Substitutions in a nanobody designed against an HPt domain-containing protein

The target is an HPt domain-containing protein from Geoalkalibacter.

Target sequence: MIDLKGALAALEGDRELLQDCLVLLMEDLPLRFEEMRACLAAADLNQVGRIAHTVKGSVAVVGAVSLKKAAIDLEAACEKGQVLEARERFADLWRQWEELCRFLNEENFI

Starting nanobody, numbered sequentially along the chain: EVQLLESGGGEVQPGGSLRLSCAASGFTVSTIYMSWYRQAPGKQREWVSTISRDGSTNYAESVKGRFTISRDNAKNTLYLQMSSLRAEDTAVYYCARITISRDGGIISIKVDVWGQGTLVTVKP

Predicted starting complex, target first:
Amino acid sequence: MIDLKGALAALEGDRELLQDCLVLLMEDLPLRFEEMRACLAAADLNQVGRIAHTVKGSVAVVGAVSLKKAAIDLEAACEKGQVLEARERFADLWRQWEELCRFLNEENFI
Amino acid sequence: EVQLLESGGGEVQPGGSLRLSCAASGFTVSTIYMSWYRQAPGKQREWVSTISRDGSTNYAESVKGRFTISRDNAKNTLYLQMSSLRAEDTAVYYCARITISRDGGIISIKVDVWGQGTLVTVKP
Repeated sequence: MIDLKGALAALEGDRELLQDCLVLLMEDLPLRFEEMRACLAAADLNQVGRIAHTVKGSVAVVGAVSLKKAAIDLEAACEKGQVLEARERFADLWRQWEELCRFLNEENFI
Repeated sequence: EVQLLESGGGEVQPGGSLRLSCAASGFTVSTIYMSWYRQAPGKQREWVSTISRDGSTNYAESVKGRFTISRDNAKNTLYLQMSSLRAEDTAVYYCARITISRDGGIISIKVDVWGQGTLVTVKP
């Protein structure tokens, strides 16, 4: 899911900085996902898209290419007003995030 | 308040050496990421080197093997030892404090404090 070698390259090999960014992501993203879930239930695609934009920016810092693409795809579905596609892209984004968290925990990276 | 004050710049012949200093106040240099940047005339400011909280160092390819970043925690001072200087190293050198920002709900890496800069001139 996440390529740790690629993530380190995005921060020019600074492992400690990568770890600090990942800790902050683990604090922030669950809140963003719960917000998006509530907004999707209300069909508020404008708000889902705005939150997806912030998720895109945050995961880009750690070089999480797959998560970034999932956030881009969700943002695009929201801009097009496509509720069913937005739900699918959100579920994919959240699933990928959960896989990353499990991987980081198993590796004792955080 | 947080301040960074560089010194040690000057004129030097090619192949020469200089040591830049950055005296920090308002925070402890060992508790955060500290960097040097430089800006040559007519160019954008570019990253030179970073020292992380645990003391590990990273360098731009153009300066690897010639520059060494270090710090003295007792003096709360950051250093850049420059050797084998070349004409292309001519620039204003800036000390910088690096922070992780959460502005706008987006996690990003930013310079939150810049020094005033010290001029290094390598003469032909």

All structures here are computed, and every verdict on binding comes from a prediction rather than a measurement.

Q: D112, in the binder's CDR3 loop, has no steady contact with the target. Is D112T predicted to weaken or strengthen the binder's grip?

A: Weaken it greatly, so the starting design remains the incumbent, the best so far. The mutant cannot be placed reliably on the target. No lost contact explains this, though D112 may help shape the loop.

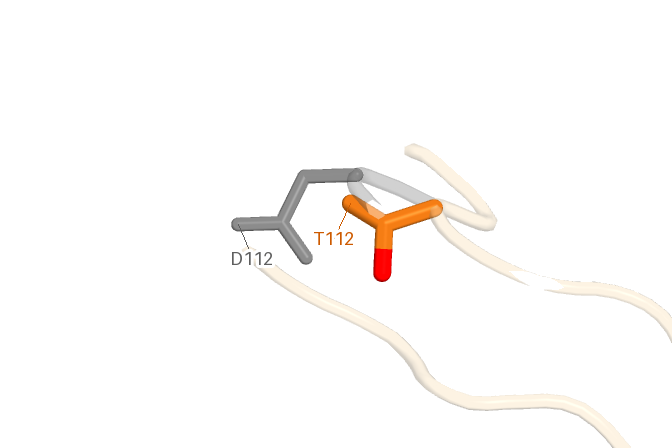
D112T, with the old side chain gray and the new one orange; target residues, blue in close-ups, are too distant to appear here. Only one of the repeated predictions is pictured each time, with dashes for its possible hydrogen bonds; the description keeps to bonds found in a majority of the models.

Q: Y33 in CDR1 rests against target E16 and L17 and hydrogen-bonds to their backbone and to D20. R53 in CDR2 forms salt bridges with target E16 and D20. How does Y33N+R53Q alter the modelled interaction?

A: It is sharply diminished, and no dependable binding pose emerges. Giving up both an aromatic ring and a positive charge probably suits this acidic helix poorly, but the two effects cannot be separated here.

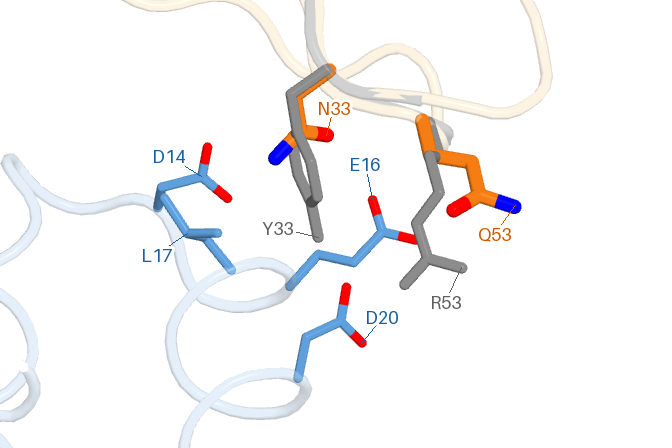
Y33N+R53Q laid onto the incumbent's pose, with target D14, E16, L17 and D20.

Q: I100 in CDR3 nestles among target L17, D20, C21 and L24. True or false: the I100M mutant and the incumbent are predicted to bind about equally?

A: False; the mutant fares far worse, and its position on the target is uncertain. Methionine is also hydrophobic, so this patch may need the compact, branched shape of isoleucine.

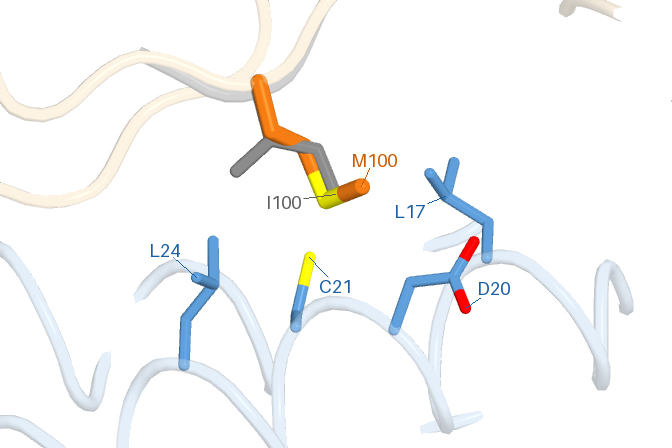
I100M among target L17, D20, C21 and L24.

Q: Besides its salt bridges, binder R53 lies against target E16 and makes a backbone hydrogen bond to it. Would R53I likely compromise the binder's hold?

A: Yes, the predicted hold is much weaker, with no trustworthy pose. Isoleucine cannot pair with target E16 and D20, which suggests that arginine's charge and reach matter here.

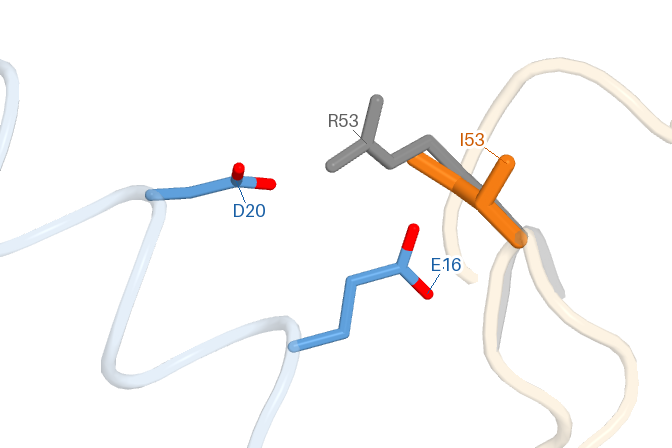
R53I laid onto the incumbent's pose, with target E16 and D20.

Q: I32 in CDR1 makes no consistent contact with the target. Would I32A help or hurt the computed interaction?

A: Help, and this mutant becomes the incumbent. A32 makes no consistent contact either, so the cause is unclear. A smaller side chain might let the loop position neighbouring Y33 more easily.

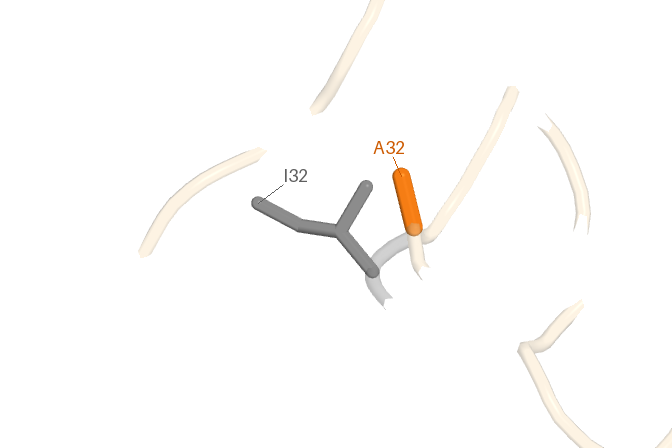
I32A, with no target residue near enough to draw.

Q: N58 in CDR2 lies against target loop residues E12 and G13, while S108 in CDR3 grazes target V61. Does N58L+S108M weaken or strengthen the predicted grip?

A: It weakens it, and neither substitution is kept. L58 meets target G13 and D14, and M108 still only grazes V61. The added hydrophobic bulk seems to find little to cover, though either change could be responsible.

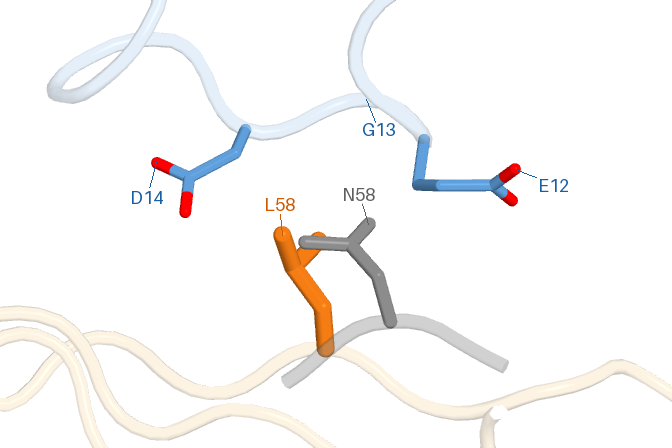
N58L beside target E12, G13 and D14.

Q: T50 in CDR2 brushes target D14, and I106 in CDR3 sits against target T54 and G57. How does T50S+I106L alter the modelled interaction?

A: It is enhanced, and both substitutions join I32A in the incumbent. S50 has no steady target contact, and L106 retains only G57. These contacts do not account for the gain, and neither substitution can be credited alone.

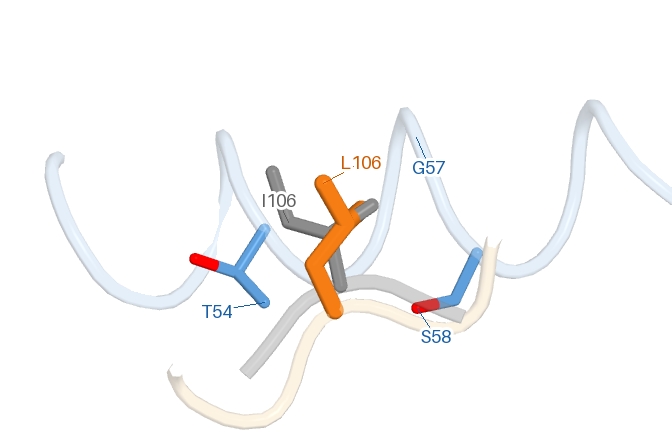
I106L beside target T54, G57 and S58.

Q: Binder Y33 now covers target D14, E16 and L17, with its hydrogen bonds intact. True or false: the Y33M mutant and the incumbent are expected to bind about equally?

A: False; predicted binding is far worse. M33 still touches target D14 and L17 but loses the E16 packing and the hydrogen bonds to D20 and the helix backbone. Tyrosine's combination of ring and hydroxyl probably suits this partly polar site.

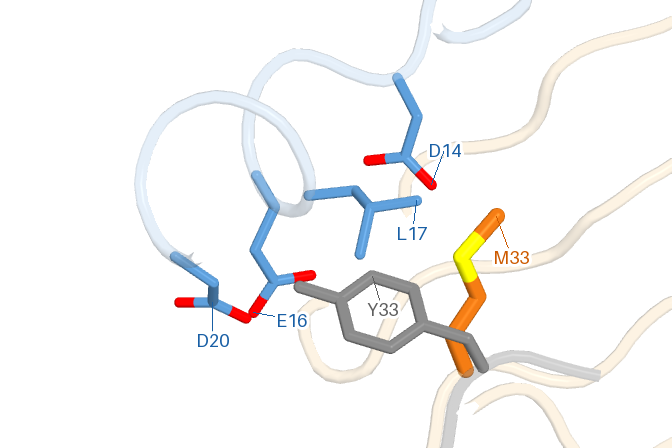
Y33M with target D14, E16, L17 and D20.

Q: R102 in CDR3 leans on target L24 and forms salt bridges with E27 and D28. Would R102H likely compromise the hold?

A: Yes, the modelled hold loosens, so arginine stays. H102 merely rests against target D28. A new backbone hydrogen bond from binder G105 to target S58 apparently cannot offset the salt bridges lost with a shorter, mostly neutral side chain.

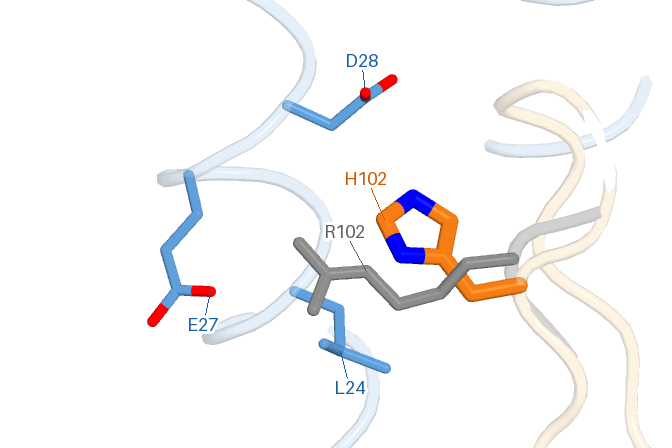
R102H with target L24, E27 and D28.

Q: In the incumbent, binder N58 only skims target E12, G13 and D14. Would N58Y help or hurt the predicted interaction?

A: Neither, really, and the incumbent stands. Y58 settles against target G13 and D14, but closer contact with this loop seems to bring little net benefit.

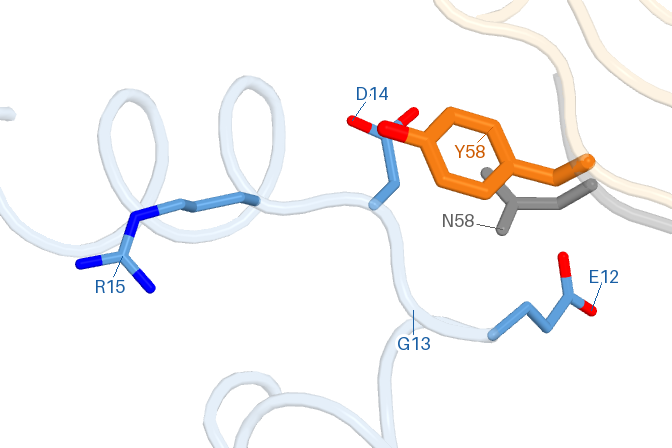
N58Y beside target E12, G13, D14 and R15.

Q: Binder L106 lies over G57 in a target helix. Does L106E weaken or strengthen the computed grip?

A: It strengthens it, and E106 is carried forward. Glutamate reaches target T54 as well as G57. Its methylene groups may lie along the helix while the charged tip stays in water, which would suit a partly exposed position.

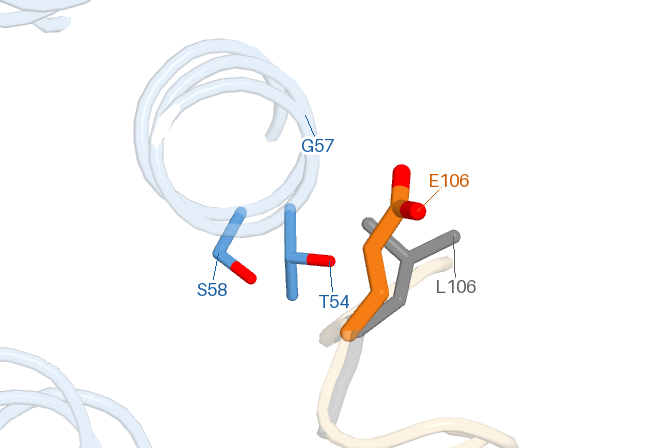
L106E beside target T54, G57 and S58.

Q: Binder Y33 hydrogen-bonds to target D20 and the backbone of E16 and L17, while binder R102 pairs with target E27 and D28. How does Y33L+R102H alter the predicted interaction?

A: It is greatly diminished. L33 contacts target E12 and D14, H102 contacts D28, and binder E106 loses target T54. Binder S35 and S50 gain hydrogen bonds to target E12, and R53 changes its hydrogen bonding to target E16. The interface appears to shift without making up for the lost polar contacts.

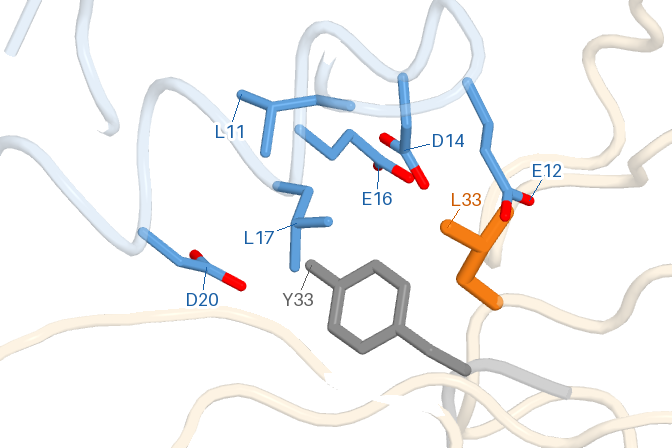
Y33L with target L11, E12, D14, E16, L17 and D20.

Q: With E106 in place, binder R102 still touches target L24 and bridges to E27 and D28. True or false: R102H alone leaves predicted binding about equal to the incumbent's?

A: False; it is far worse. H102 touches and hydrogen-bonds to target D28, but both salt bridges are gone. The penalty is larger than it was with L106, perhaps because a loop carrying an extra negative charge depends more on arginine near this acidic surface.

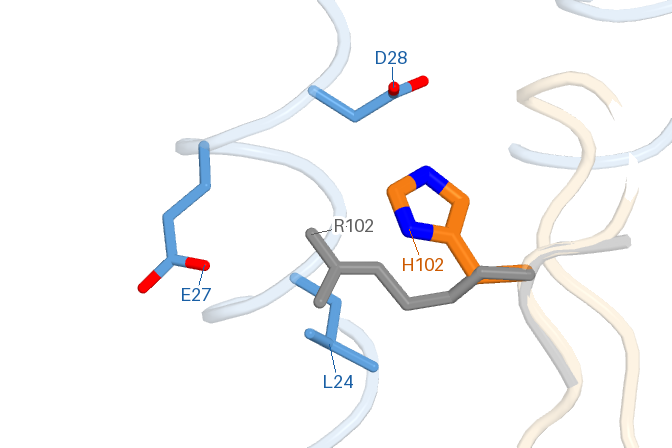
R102H beside target L24, E27 and D28.

Q: Binder E106 rests on target T54 and G57. Would E106S likely compromise the hold?

A: Yes, a weaker hold is predicted, and glutamate stays. S106 makes only glancing contact with target T54 and S58. Serine is probably too short to cover the helix, so polarity alone does not seem sufficient.

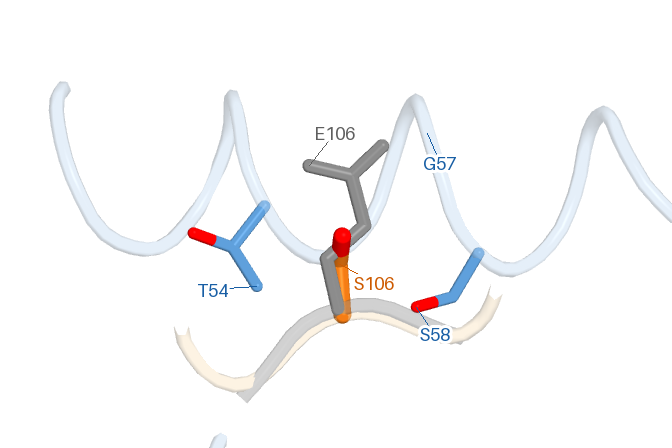
E106S beside target T54, G57 and S58.

Q: Binder N58 now sits against target G13. Would N58Q help or hurt the modelled interaction?

A: Neither, really, so N58 is retained. The longer amide touches target D14 instead, apparently exchanging one modest loop contact for another.

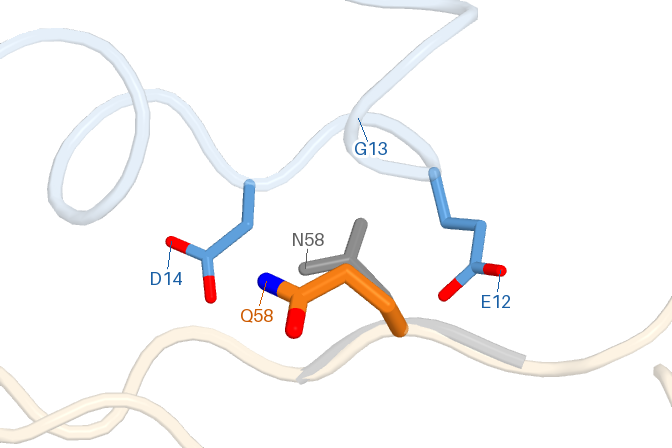
N58Q with target E12, G13 and D14.

Q: Binder S108 is just within reach of target V61. Does S108W weaken or strengthen the predicted grip?

A: It weakens it severely. W108 finds no steady target contact, and losing so light a touch hardly explains the drop. The bulky ring may disturb binder I107 and I109, which both fit against target helices.

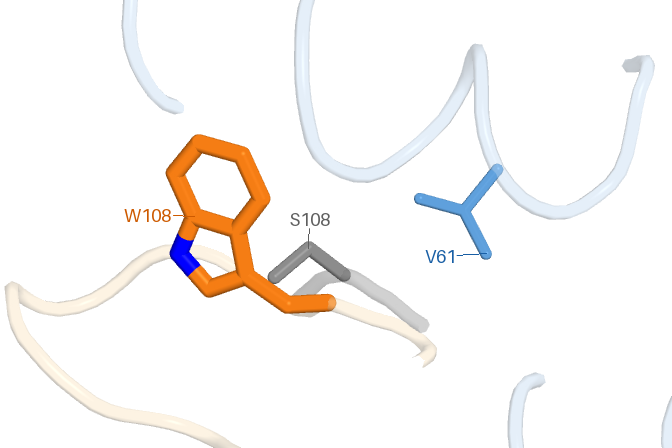
S108W near target V61.

Q: Binder I100 occupies the patch formed by target L17, D20, C21 and L24. How does I100F alter the computed interaction?

A: It is heavily diminished, and the mutant has no convincing bound arrangement. As with methionine, hydrophobic character is not enough; the ring probably fits poorly in a space suited to isoleucine.

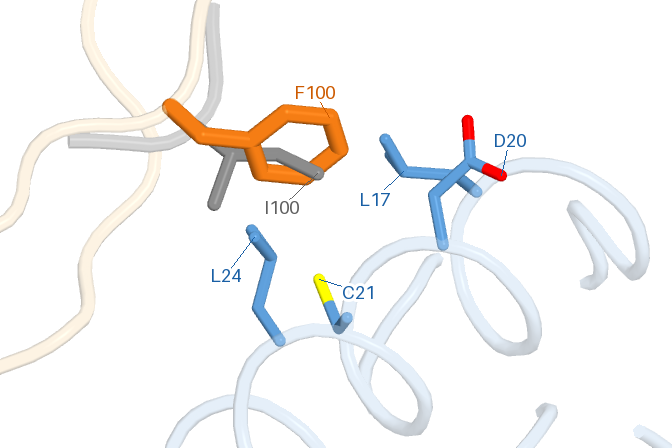
I100F among target L17, D20, C21 and L24.

Q: G104 in CDR3 has only marginal contact with target T54. True or false: the G104L mutant and the incumbent are predicted to bind about equally?

A: True, and the incumbent is unchanged. L104 likewise just brushes target T54, suggesting that the added side chain stays largely outside the interface.

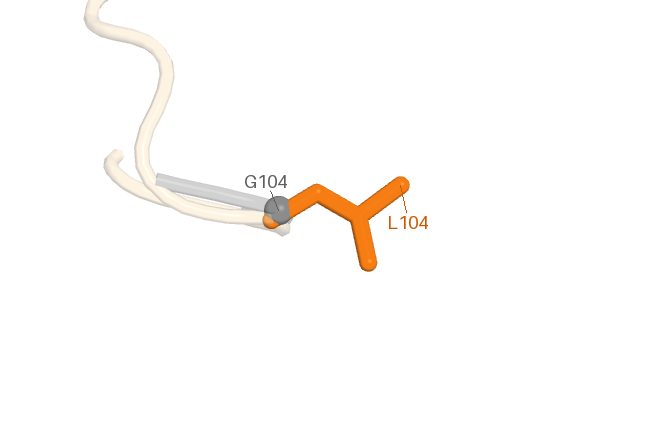
G104L, with no target residue close enough to show.

The best design overall is I32A+T50S+I106E. It has a confidently modelled interface and is predicted to bind far better than the start.

Its sequence: EVQLLESGGGEVQPGGSLRLSCAASGFTVSTAYMSWYRQAPGKQREWVSSISRDGSTNYAESVKGRFTISRDNAKNTLYLQMSSLRAEDTAVYYCARITISRDGGEISIKVDVWGQGTLVTVKP

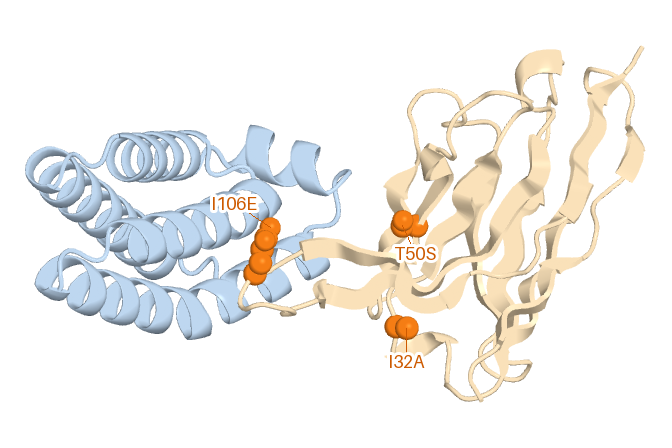
The whole final complex, with the target pale blue, the binder pale orange and the side chains changed by I32A+T50S+I106E as orange spheres.

The predictions favor a binder that meets this target's acidic helix with long, positively charged side chains: R53 for target E16 and D20, and R102 for target E27 and D28. They also favor tyrosine at binder position 33, where it combines packing with hydrogen bonds to target D20 and the backbone of E16 and L17. Binder W47, S52 and D54 add contacts around target E12, D14 and E16, though they are not varied here.

Branched hydrophobic side chains in CDR3 carry much of the remaining interface. I100 fits among target L17, D20, C21 and L24. The unvaried I107 and I109 cover target L24, L25 and S58, and target L11, L17 and V61, respectively. At binder position 106, glutamate is preferred to leucine or serine. Alanine is preferred to isoleucine at 32, while serine at 50 is supported only as part of a pair.

Binder position 58 tolerates tyrosine or glutamine, and 104 tolerates leucine, without predicted gain. The predictions argue against removing either arginine, replacing Y33, putting methionine or phenylalanine at 100, or placing tryptophan at 108. They also favor keeping D112, even though it has no steady contact with the target.